# Substitutions in a minibinder designed against a VanZ family protein

The target was a VanZ family protein from Fusobacteriaceae.

Target sequence: MKRETTGKIILIIVFITAFWFSSKPANESAGQSGKVLVKMKLITKEDAALKTKKYLILSRSIRKAAHFSLYFTAGIGAFLATGSLKKSILIVFVMGGIDEFHQYFVPGRGAQFTDVLIDTLGGTAGAAAVKLAIGKKINK

Starting minibinder (93 residues): SSSESIRVILQFFFGPTLALLKAIKKIMGDDDDDDIEIIKEAFKILKKAFLAFFKSLRKALNEEDGDGDGDEEEEEEEEEELKSSFDEFFEKI

This is the structural model for those sequences.
């Protein structure tokens, strides 16, 4: 299978996955991140049960980090598909914008431009990472 | 157990990515191992970012509590176990 086709498939799957997670109501997403935070020993079960300020801030932070990781994968796909950092950055920026627009219509979620920036940083890092990895393989 | 907790953490952050890479490997067949290895190499950068993020969160919380001595040793052991588990999680592809 061609590298370009691999990149396009990654982009499509990541977009569908991100859209799926963004379609879930905010209370479902918070429950999952709370369980992770307790497992990481960053909050107590009492913090999660009482929905303390610590729980709310950390819960949002790890959800953004997980979303960053998903867009990192999108950036890899974008670079494999295009061979260009510039095009890759544009693609992940547009994806993030679409995802944030969609979130406006999801109960308990809002659209924030800062989330688009975080997604774009993730995708830029992914595109750069795979570009470097290709460079290492060629120079061997 | 510690191993089970680490698996839950990794599944939360990287489960969809692992599932995607396995599906792509199945579609690609045996001829395209270079692309999988290039992708795995790129994820080493994400590993470093994830570990730095985790360390930053633990440091921020310890500074608020001021109760760090025993936590530092346990935290470093947990961090090393997480690093090893990350490598194992992605090398199975």
């Amino acid at each position: 299978m061609k590298r370009e086709t691999t990149g396009k498939i990654i982009l499509i799957i990541v977009f569908i996955t991100a859209f799926w997670f963004s379609s879930k109501p905010a209370n479902e997403s918070a429950g999952q991140s709370g369980k992770v935070l307790v497992k990481m020993k960053l909050i107590t079960k009492e913090d999660a049960a009482l929905k303390t300020k610590k729980y709310l801030i950390l819960s949002r932070s790890i959800r953004k980090a997980a979303h960053f990781s998903l867009y990192f994968t999108a950036g890899i796909g974008a670079f494999l598909a295009t061979g260009s950092l510039k095009k890759s950055i544009l693609i992940v920026f547009v994806m993030g914008g679409i995802d944030e627009f969609h979130q406006y219509f999801v109960p308990g979620r809002g659209a924030q431009f800062t989330d688009v920036l975080i997604d774009t940083l993730g995708g830029t890092a992914g595109a750069a990472a795979v570009k470097l990895a290709i460079g290492k393989k060629i120079n061997k | 157990s510690s191993s089970e907790s680490i698996r839950v953490i990794l599944q939360f952050f990287f489960g969809p990515t692992l599932a995607l890479l396995k599906a792509i490997k199945k579609i690609m067949g045996d001829d395209d191992d270079d692309d999988i290895e290039i992708i795995k190499e790129a994820f080493k950068i994400l590993k470093k970012a994830f570990l730095a993020f985790f360390k930053s969160l633990r440091k921020a919380l310890n500074e608020e509590d001021g109760d760090g001595d025993g936590d530092e040793e346990e935290e470093e052991e947990e961090e090393e176990e997480l690093k090893s588990s990350f490598d194992e999680f992605f090398e199975k592809i």

All structures and effects on binding were computed predictions rather than measurements.

## 1. Candidate F12V

According to the structural model, F12V greatly decreased binding, and the starting design remained the incumbent. Phe12, in the binder's first helix, lay against target Gln32, Ser33, Val36, Ile62 and Ala66, whereas valine reached only Val36. The short side chain probably could not bridge these two stretches of the target.

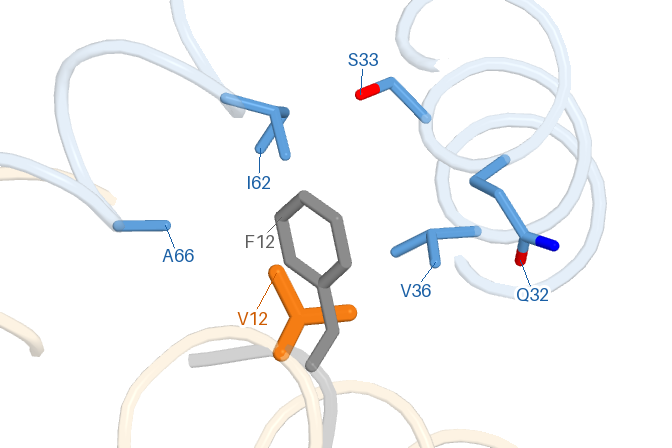
F12V with target Gln32, Ser33, Val36, Ile62 and Ala66, showing the old side chain in gray, the new in orange and target residues in blue. These views use one predicted model apiece and draw its polar contacts as dashes; only those that persist from model to model count as bonds in the text.

## 2. Candidate F12M

The F12M variant was predicted to bind less tightly than the incumbent and was discarded. Methionine retained target Gln32 and Val36 but lost Ser33, Ile62 and Ala66. Its smaller penalty relative to valine suggested that length helped, although a flexible chain could not replace the broad aromatic ring.

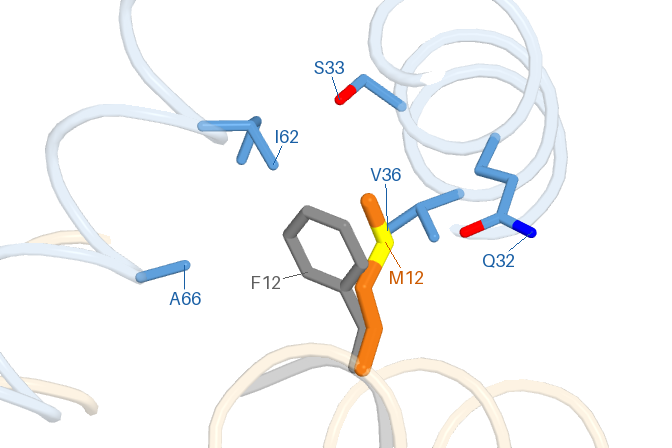
F12M with target Gln32, Ser33, Val36, Ile62 and Ala66.

## 3. Candidate I24L/L46I

For I24L/L46I, the computed change in binding was a decrease, so the incumbent stood. In the first helix, Leu24 added target Thr6 to the existing contacts with Ile9 and Ile10. In the second, Ile46 kept target Phe72 but lost Phe68 and Ser69. Branching nearer the backbone may have shortened its reach, though neither substitution was tested alone.

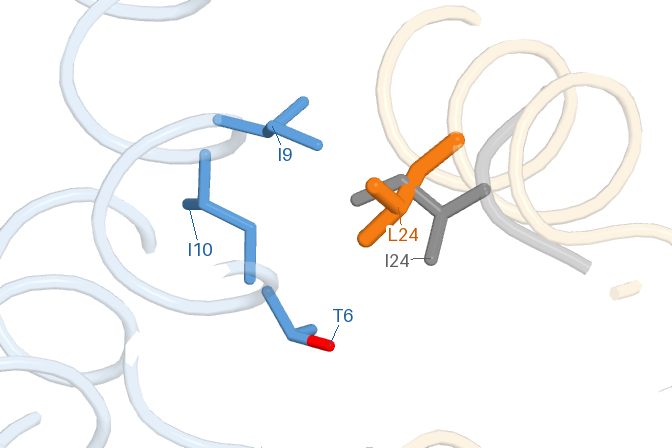
I24L with target Thr6, Ile9 and Ile10.

## 4. Candidate I9L

The binder with I9L was expected to bind more avidly and became the incumbent. Both isomers rested against target Met40, but with leucine, binder Ser5 gained a hydrogen bond to the backbone of target Lys39. Leucine suits helices better than isoleucine and may have let the first helix settle more favorably.

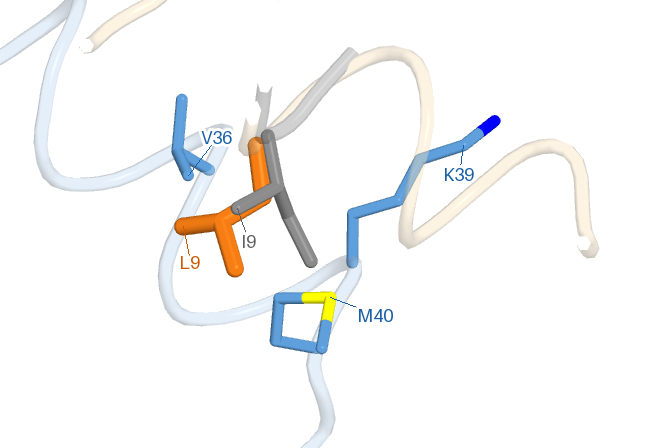
I9L with target Val36, Lys39 and Met40.

## 5. Candidate L9P/F54L/E78K

In the model, L9P/F54L/E78K sharply decreased binding, and it was rejected. Pro9 and second-helix Leu54 still met target Met40, which third-helix Glu78 had only grazed and Lys78 did not consistently reach. Binder Ser5 lost target Lys39, and binder Phe12 lost target Arg63. Proline lacks a backbone amide hydrogen and plausibly distorted the first helix, but its effect was not isolated.

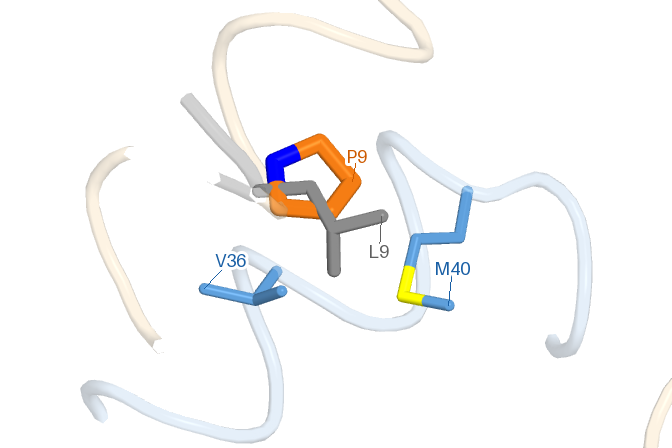
L9P with target Val36 and Met40.

## 6. Candidate F53M/E64K

The F53M/E64K variant was predicted to bind far less tightly and was dropped. Within the second helix, Met53 preserved the contact with target Ala65, and neither residue at position 64 engaged the target steadily. Contacts lapsed elsewhere, including binder Ile24 with target Ile9 and binder Ile45 with target Phe72. The local contacts did not explain so large a loss.

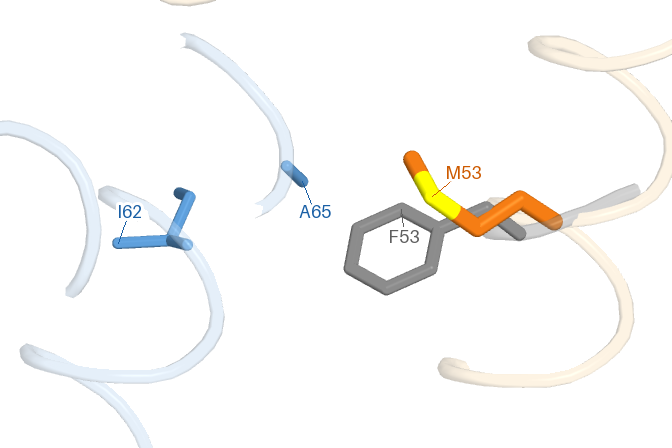
F53M with target Ile62 and Ala65.

## 7. Candidate F12I/I38S/L46W

For F12I/I38S/L46W, the computed outcome was a large decrease in binding, leaving the incumbent in place. The complex could not be modelled reliably, so the new contacts were unknown. The substitutions removed the Phe12 ring, put a small polar residue where second-helix Ile38 had met target Ala133, Ile134 and Lys137, and added bulk beside target Ser69 and Phe72. Any of these could have contributed.

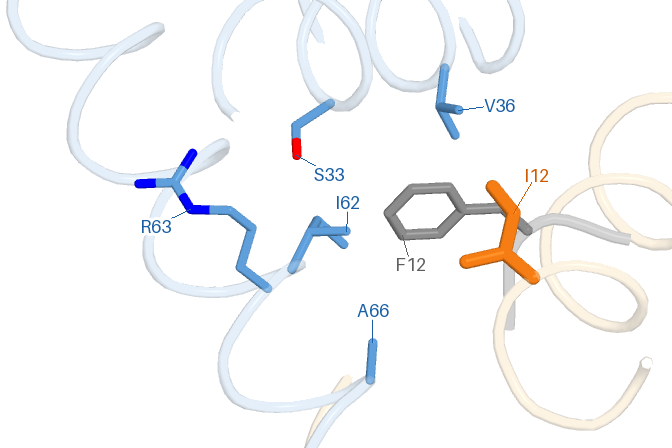
F12I with target Ser33, Val36, Ile62, Arg63 and Ala66.

## 8. Candidate L57F

The binder with L57F was expected to bind much less avidly and was not retained. Leu57, in the second helix, only skimmed the target, whereas phenylalanine pressed against target Leu37, Leu42 and Leu58. However, binder Ser5, Phe12 and Ile45 lost contact with target Lys39, Arg63 and Phe72, respectively. The ring may have gained local packing by displacing the rest of the binder.

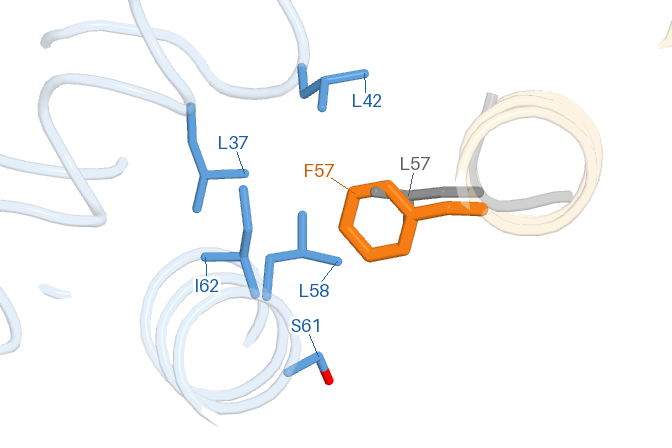
L57F with target Leu37, Leu42, Leu58, Ser61 and Ile62.

## 9. Candidate S5A

According to the model, S5A left binding essentially unaffected, and serine was kept. Alanine still touched target Lys39 but could not hydrogen-bond to its backbone, while binder Ile6 gained contact with target Met40. The bond thus appeared dispensable and was unlikely to explain the benefit of I9L by itself.

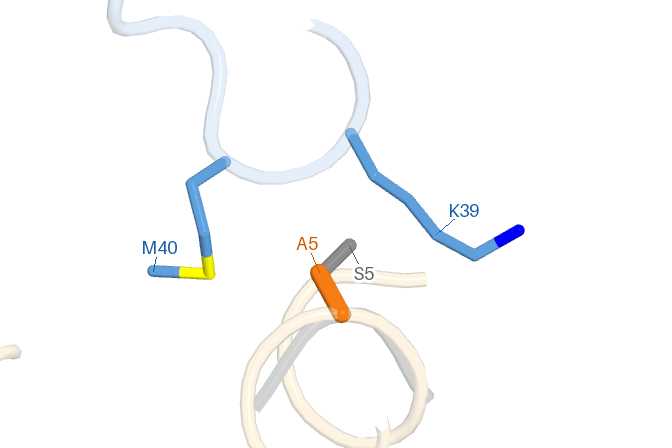
S5A with target Lys39 and Met40.

## 10. Candidate D35L

Taken alone, D35L was predicted to bind about as tightly as the incumbent and was not adopted. Asp35, early in the second helix, formed a salt bridge with target Arg3. Leucine instead lay against target Arg3, Thr6 and Leu80, the added nonpolar contact apparently offsetting the lost charge pair.

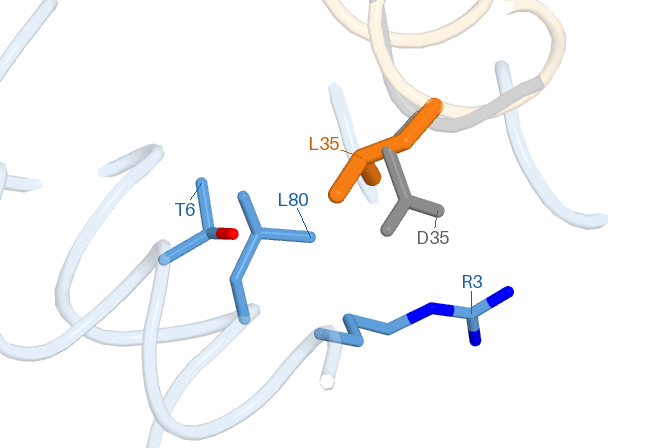
D35L with target Arg3, Thr6 and Leu80.

## 11. Candidate L20I/D35L

For L20I/D35L, the computed change in binding was an increase, and both substitutions entered the incumbent. In the first helix, Ile20 kept target Ile13 and exchanged Ile10 for Val14, while binder Ile27 gained target Ile9. Leu35 made the same contacts as in the preceding candidate. Since D35L alone was neutral, the gain pointed to L20I or the combination, perhaps through a better fit to this aliphatic target helix.

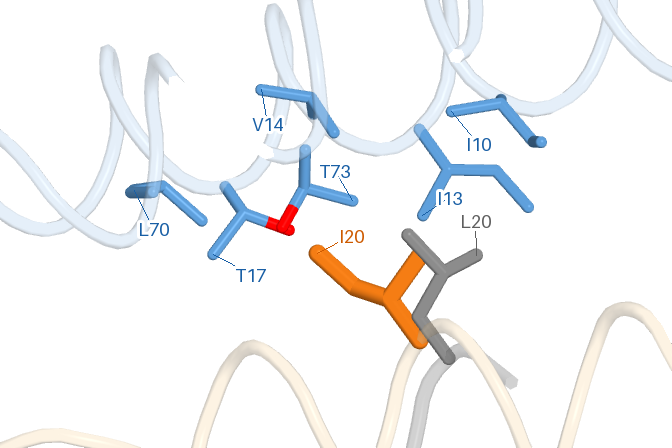
L20I with target Ile10, Ile13, Val14, Thr17, Leu70 and Thr73.

## 12. Candidate I45V/L57F

The binder with I45V/L57F was expected to bind less avidly and was discarded. Val45, in the second helix, preserved contact with target Phe72 and Ala129. Phe57 spread across target Leu37, Leu42, Leu58 and Ile62, but binder Phe53 lost Ile62 and binder Arg58 lost its hydrogen bond to the target Met40 backbone. This was again consistent with crowding at position 57.

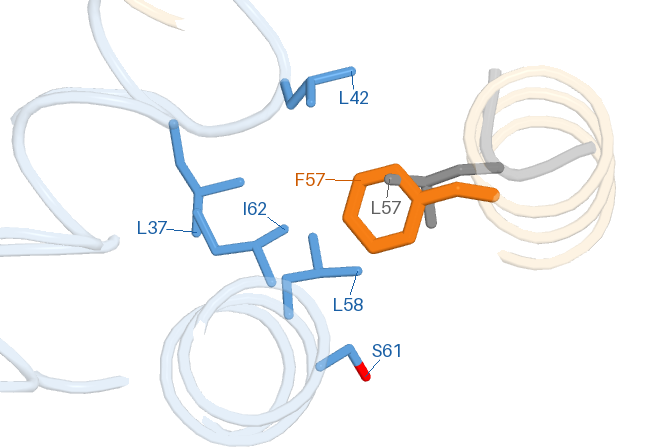
L57F with target Leu37, Leu42, Leu58, Ser61 and Ile62.

## 13. Candidate F13N/R58K

In the model, F13N/R58K decreased binding, and the incumbent stood. First-helix Phe13 had covered target Ile62, Ala65 and Ala66; asparagine met Ile62 and Arg63, leaving the alanines. Second-helix Lys58 kept neither arginine's hydrogen bond to the target Met40 backbone nor its contact with target Leu42. A polar amide probably suited the nonpolar patch poorly, but the two effects could not be separated.

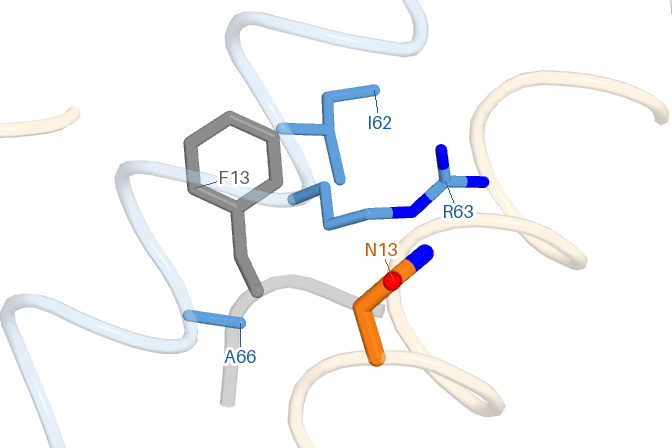
F13N with target Ile62, Arg63 and Ala66, the old binder being superimposed on the new pose.

## 14. Candidate S2K/F43M/E81L

The S2K/F43M/E81L variant was predicted to bind more tightly and became the incumbent. Positions 2 and 81, in the first and third helices, had no stable target contact before or after. Second-helix Phe43 had lain against target Phe72, Thr73 and Ile76, whereas methionine only brushed Phe72 and Ile76. Binder Ile6 and Leu9 gained target Met40 and Val36, respectively, while other contacts lapsed. The binder may have shifted slightly, but no single substitution could be credited.

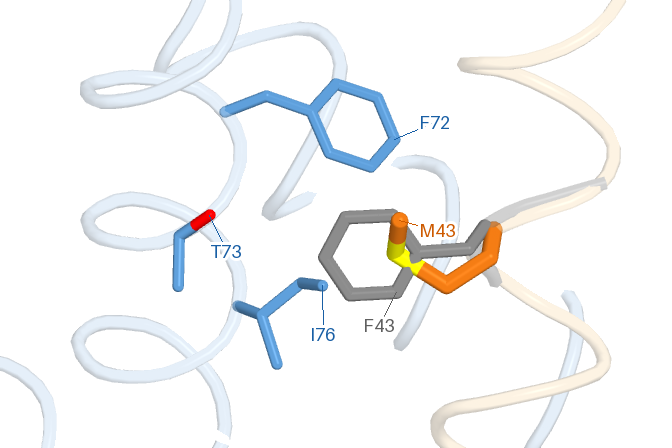
F43M with target Phe72, Thr73 and Ile76.

## 15. Candidate P16E

For P16E, the computed change in binding was negligible, so proline remained in the first helix. Glutamate kept the contact with target Phe21 and added target Thr17, while binder Leu46 reached target Phe68. The position seemed to tolerate quite different chemistry.

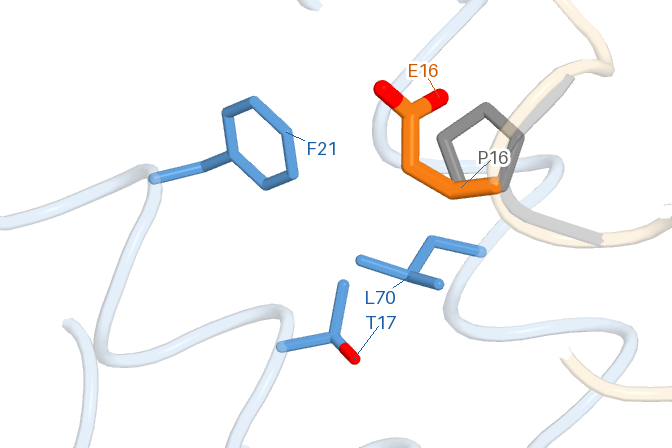
P16E with target Thr17, Phe21 and Leu70.

## 16. Candidate F12M/T17S/F54Y

The binder with F12M/T17S/F54Y was expected to bind far less avidly and was rejected. Met12 gained target Gln32 but lost Arg63 and Ala66. First-helix Ser17 kept threonine's hydrogen bond to target Thr73 and added bonds to target Ser69, while Tyr54 stayed against target Met40. F12M, already unfavorable alone, probably contributed, and the extra hydrogen bonding did not compensate.

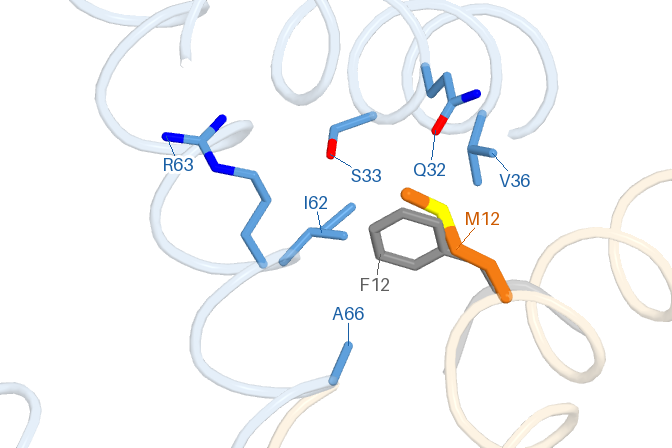
F12M with target Gln32, Ser33, Val36, Ile62, Arg63 and Ala66.

## 17. Candidate V8E/T17S/D34E

According to the model, V8E/T17S/D34E left binding about unchanged, and it was not adopted. First-helix Glu8 added a salt bridge to the existing contact with target Lys39, while second-helix Glu34 lost aspartate's salt bridge to target Lys137. Ser17 still hydrogen-bonded to target Thr73. The electrostatic changes may have cancelled, and serine at position 17 appeared tolerable.

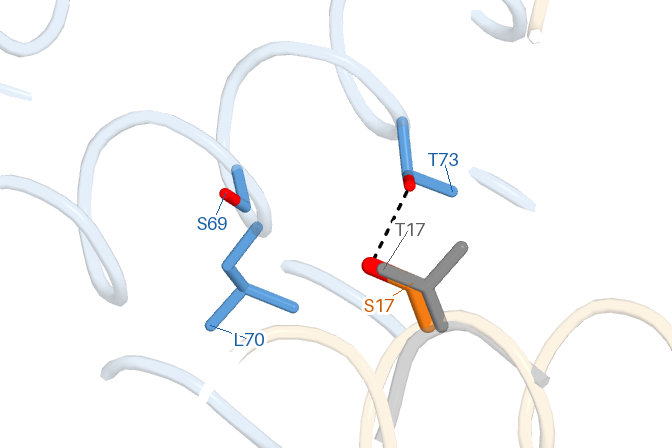
T17S with target Ser69, Leu70 and Thr73.

## 18. Candidate S5W/L35E/A42Q

The S5W/L35E/A42Q variant was predicted to bind far less tightly and was discarded. Trp5 lay against target Lys39 and Met40 without serine's hydrogen bond. Glu35 restored a salt bridge to target Arg3 but gave up Thr6 and Leu80. In the second helix, Ala42 had sat against target Ala129 and Val130; glutamine also reached Phe72 and Ile76. Added bulk at position 5 or a polar amide in this nonpolar site may have been costly, though neither was isolated.

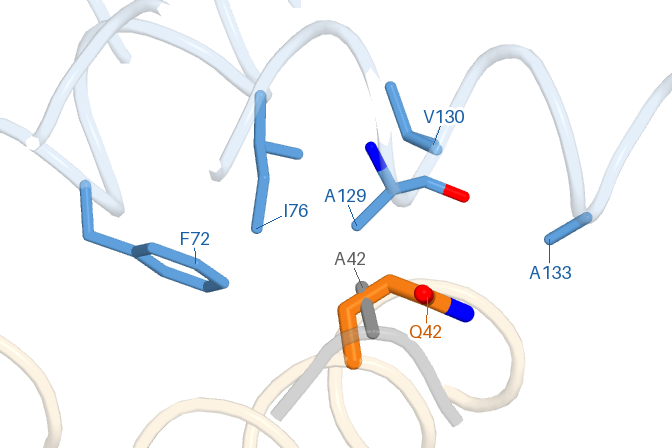
A42Q with target Phe72, Ile76, Ala129, Val130 and Ala133.

## The final design and the target's preferences

The best design was candidate 14, which had accumulated S2K/I9L/L20I/D35L/F43M/E81L. It was predicted to bind far better than the starting design, with a confidently modelled interface.

Final sequence: SKSESIRVLLQFFFGPTLAILKAIKKIMGDDDDDLIEIIKEAMKILKKAFLAFFKSLRKALNEEDGDGDGDEEEEEEEEELLKSSFDEFFEKI

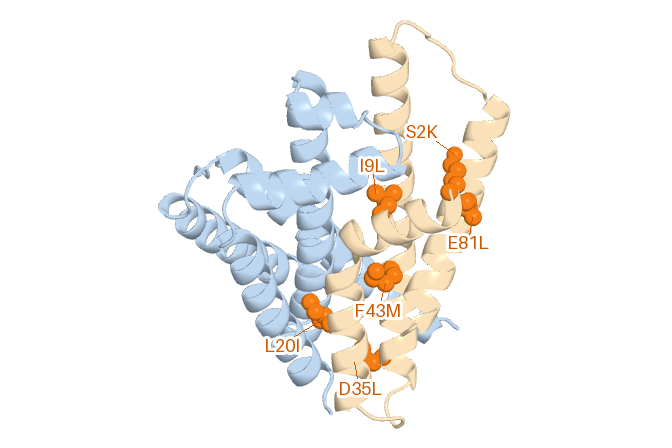
The final complex, with the target in pale blue, the binder in pale orange and side chains differing from the start as orange spheres.

The predictions favored a largely hydrophobic interface carried by the binder's first two helices. The clearest preference was for phenylalanine at position 12, spanning target Ser33, Val36, Ile62, Arg63 and Ala66. Leucine was favored at position 9, against target Val36 and Met40, as was isoleucine at 20, against target Ile13 and Val14, at least alongside Leu35. Evidence from combined substitutions supported, less firmly, keeping binder Phe13 and Phe53 over target Ile62 and Ala65, Ile38 near target Ile134, a small Ala42 against target Ala129 and Val130, and Leu46 against target Phe72.

Polar sites appeared more permissive. Position 17 accepted either small hydroxyl side chain opposite target Thr73, and the Ser5 hydrogen bond and Asp35 salt bridge were each replaceable. The predictions disfavored aliphatic replacements for Phe12 and phenylalanine in place of Leu57, and more tentatively proline at position 9 and polar residues on the nonpolar patches. Additional contacts at one position were no guarantee of better predicted binding, particularly when contacts were lost elsewhere.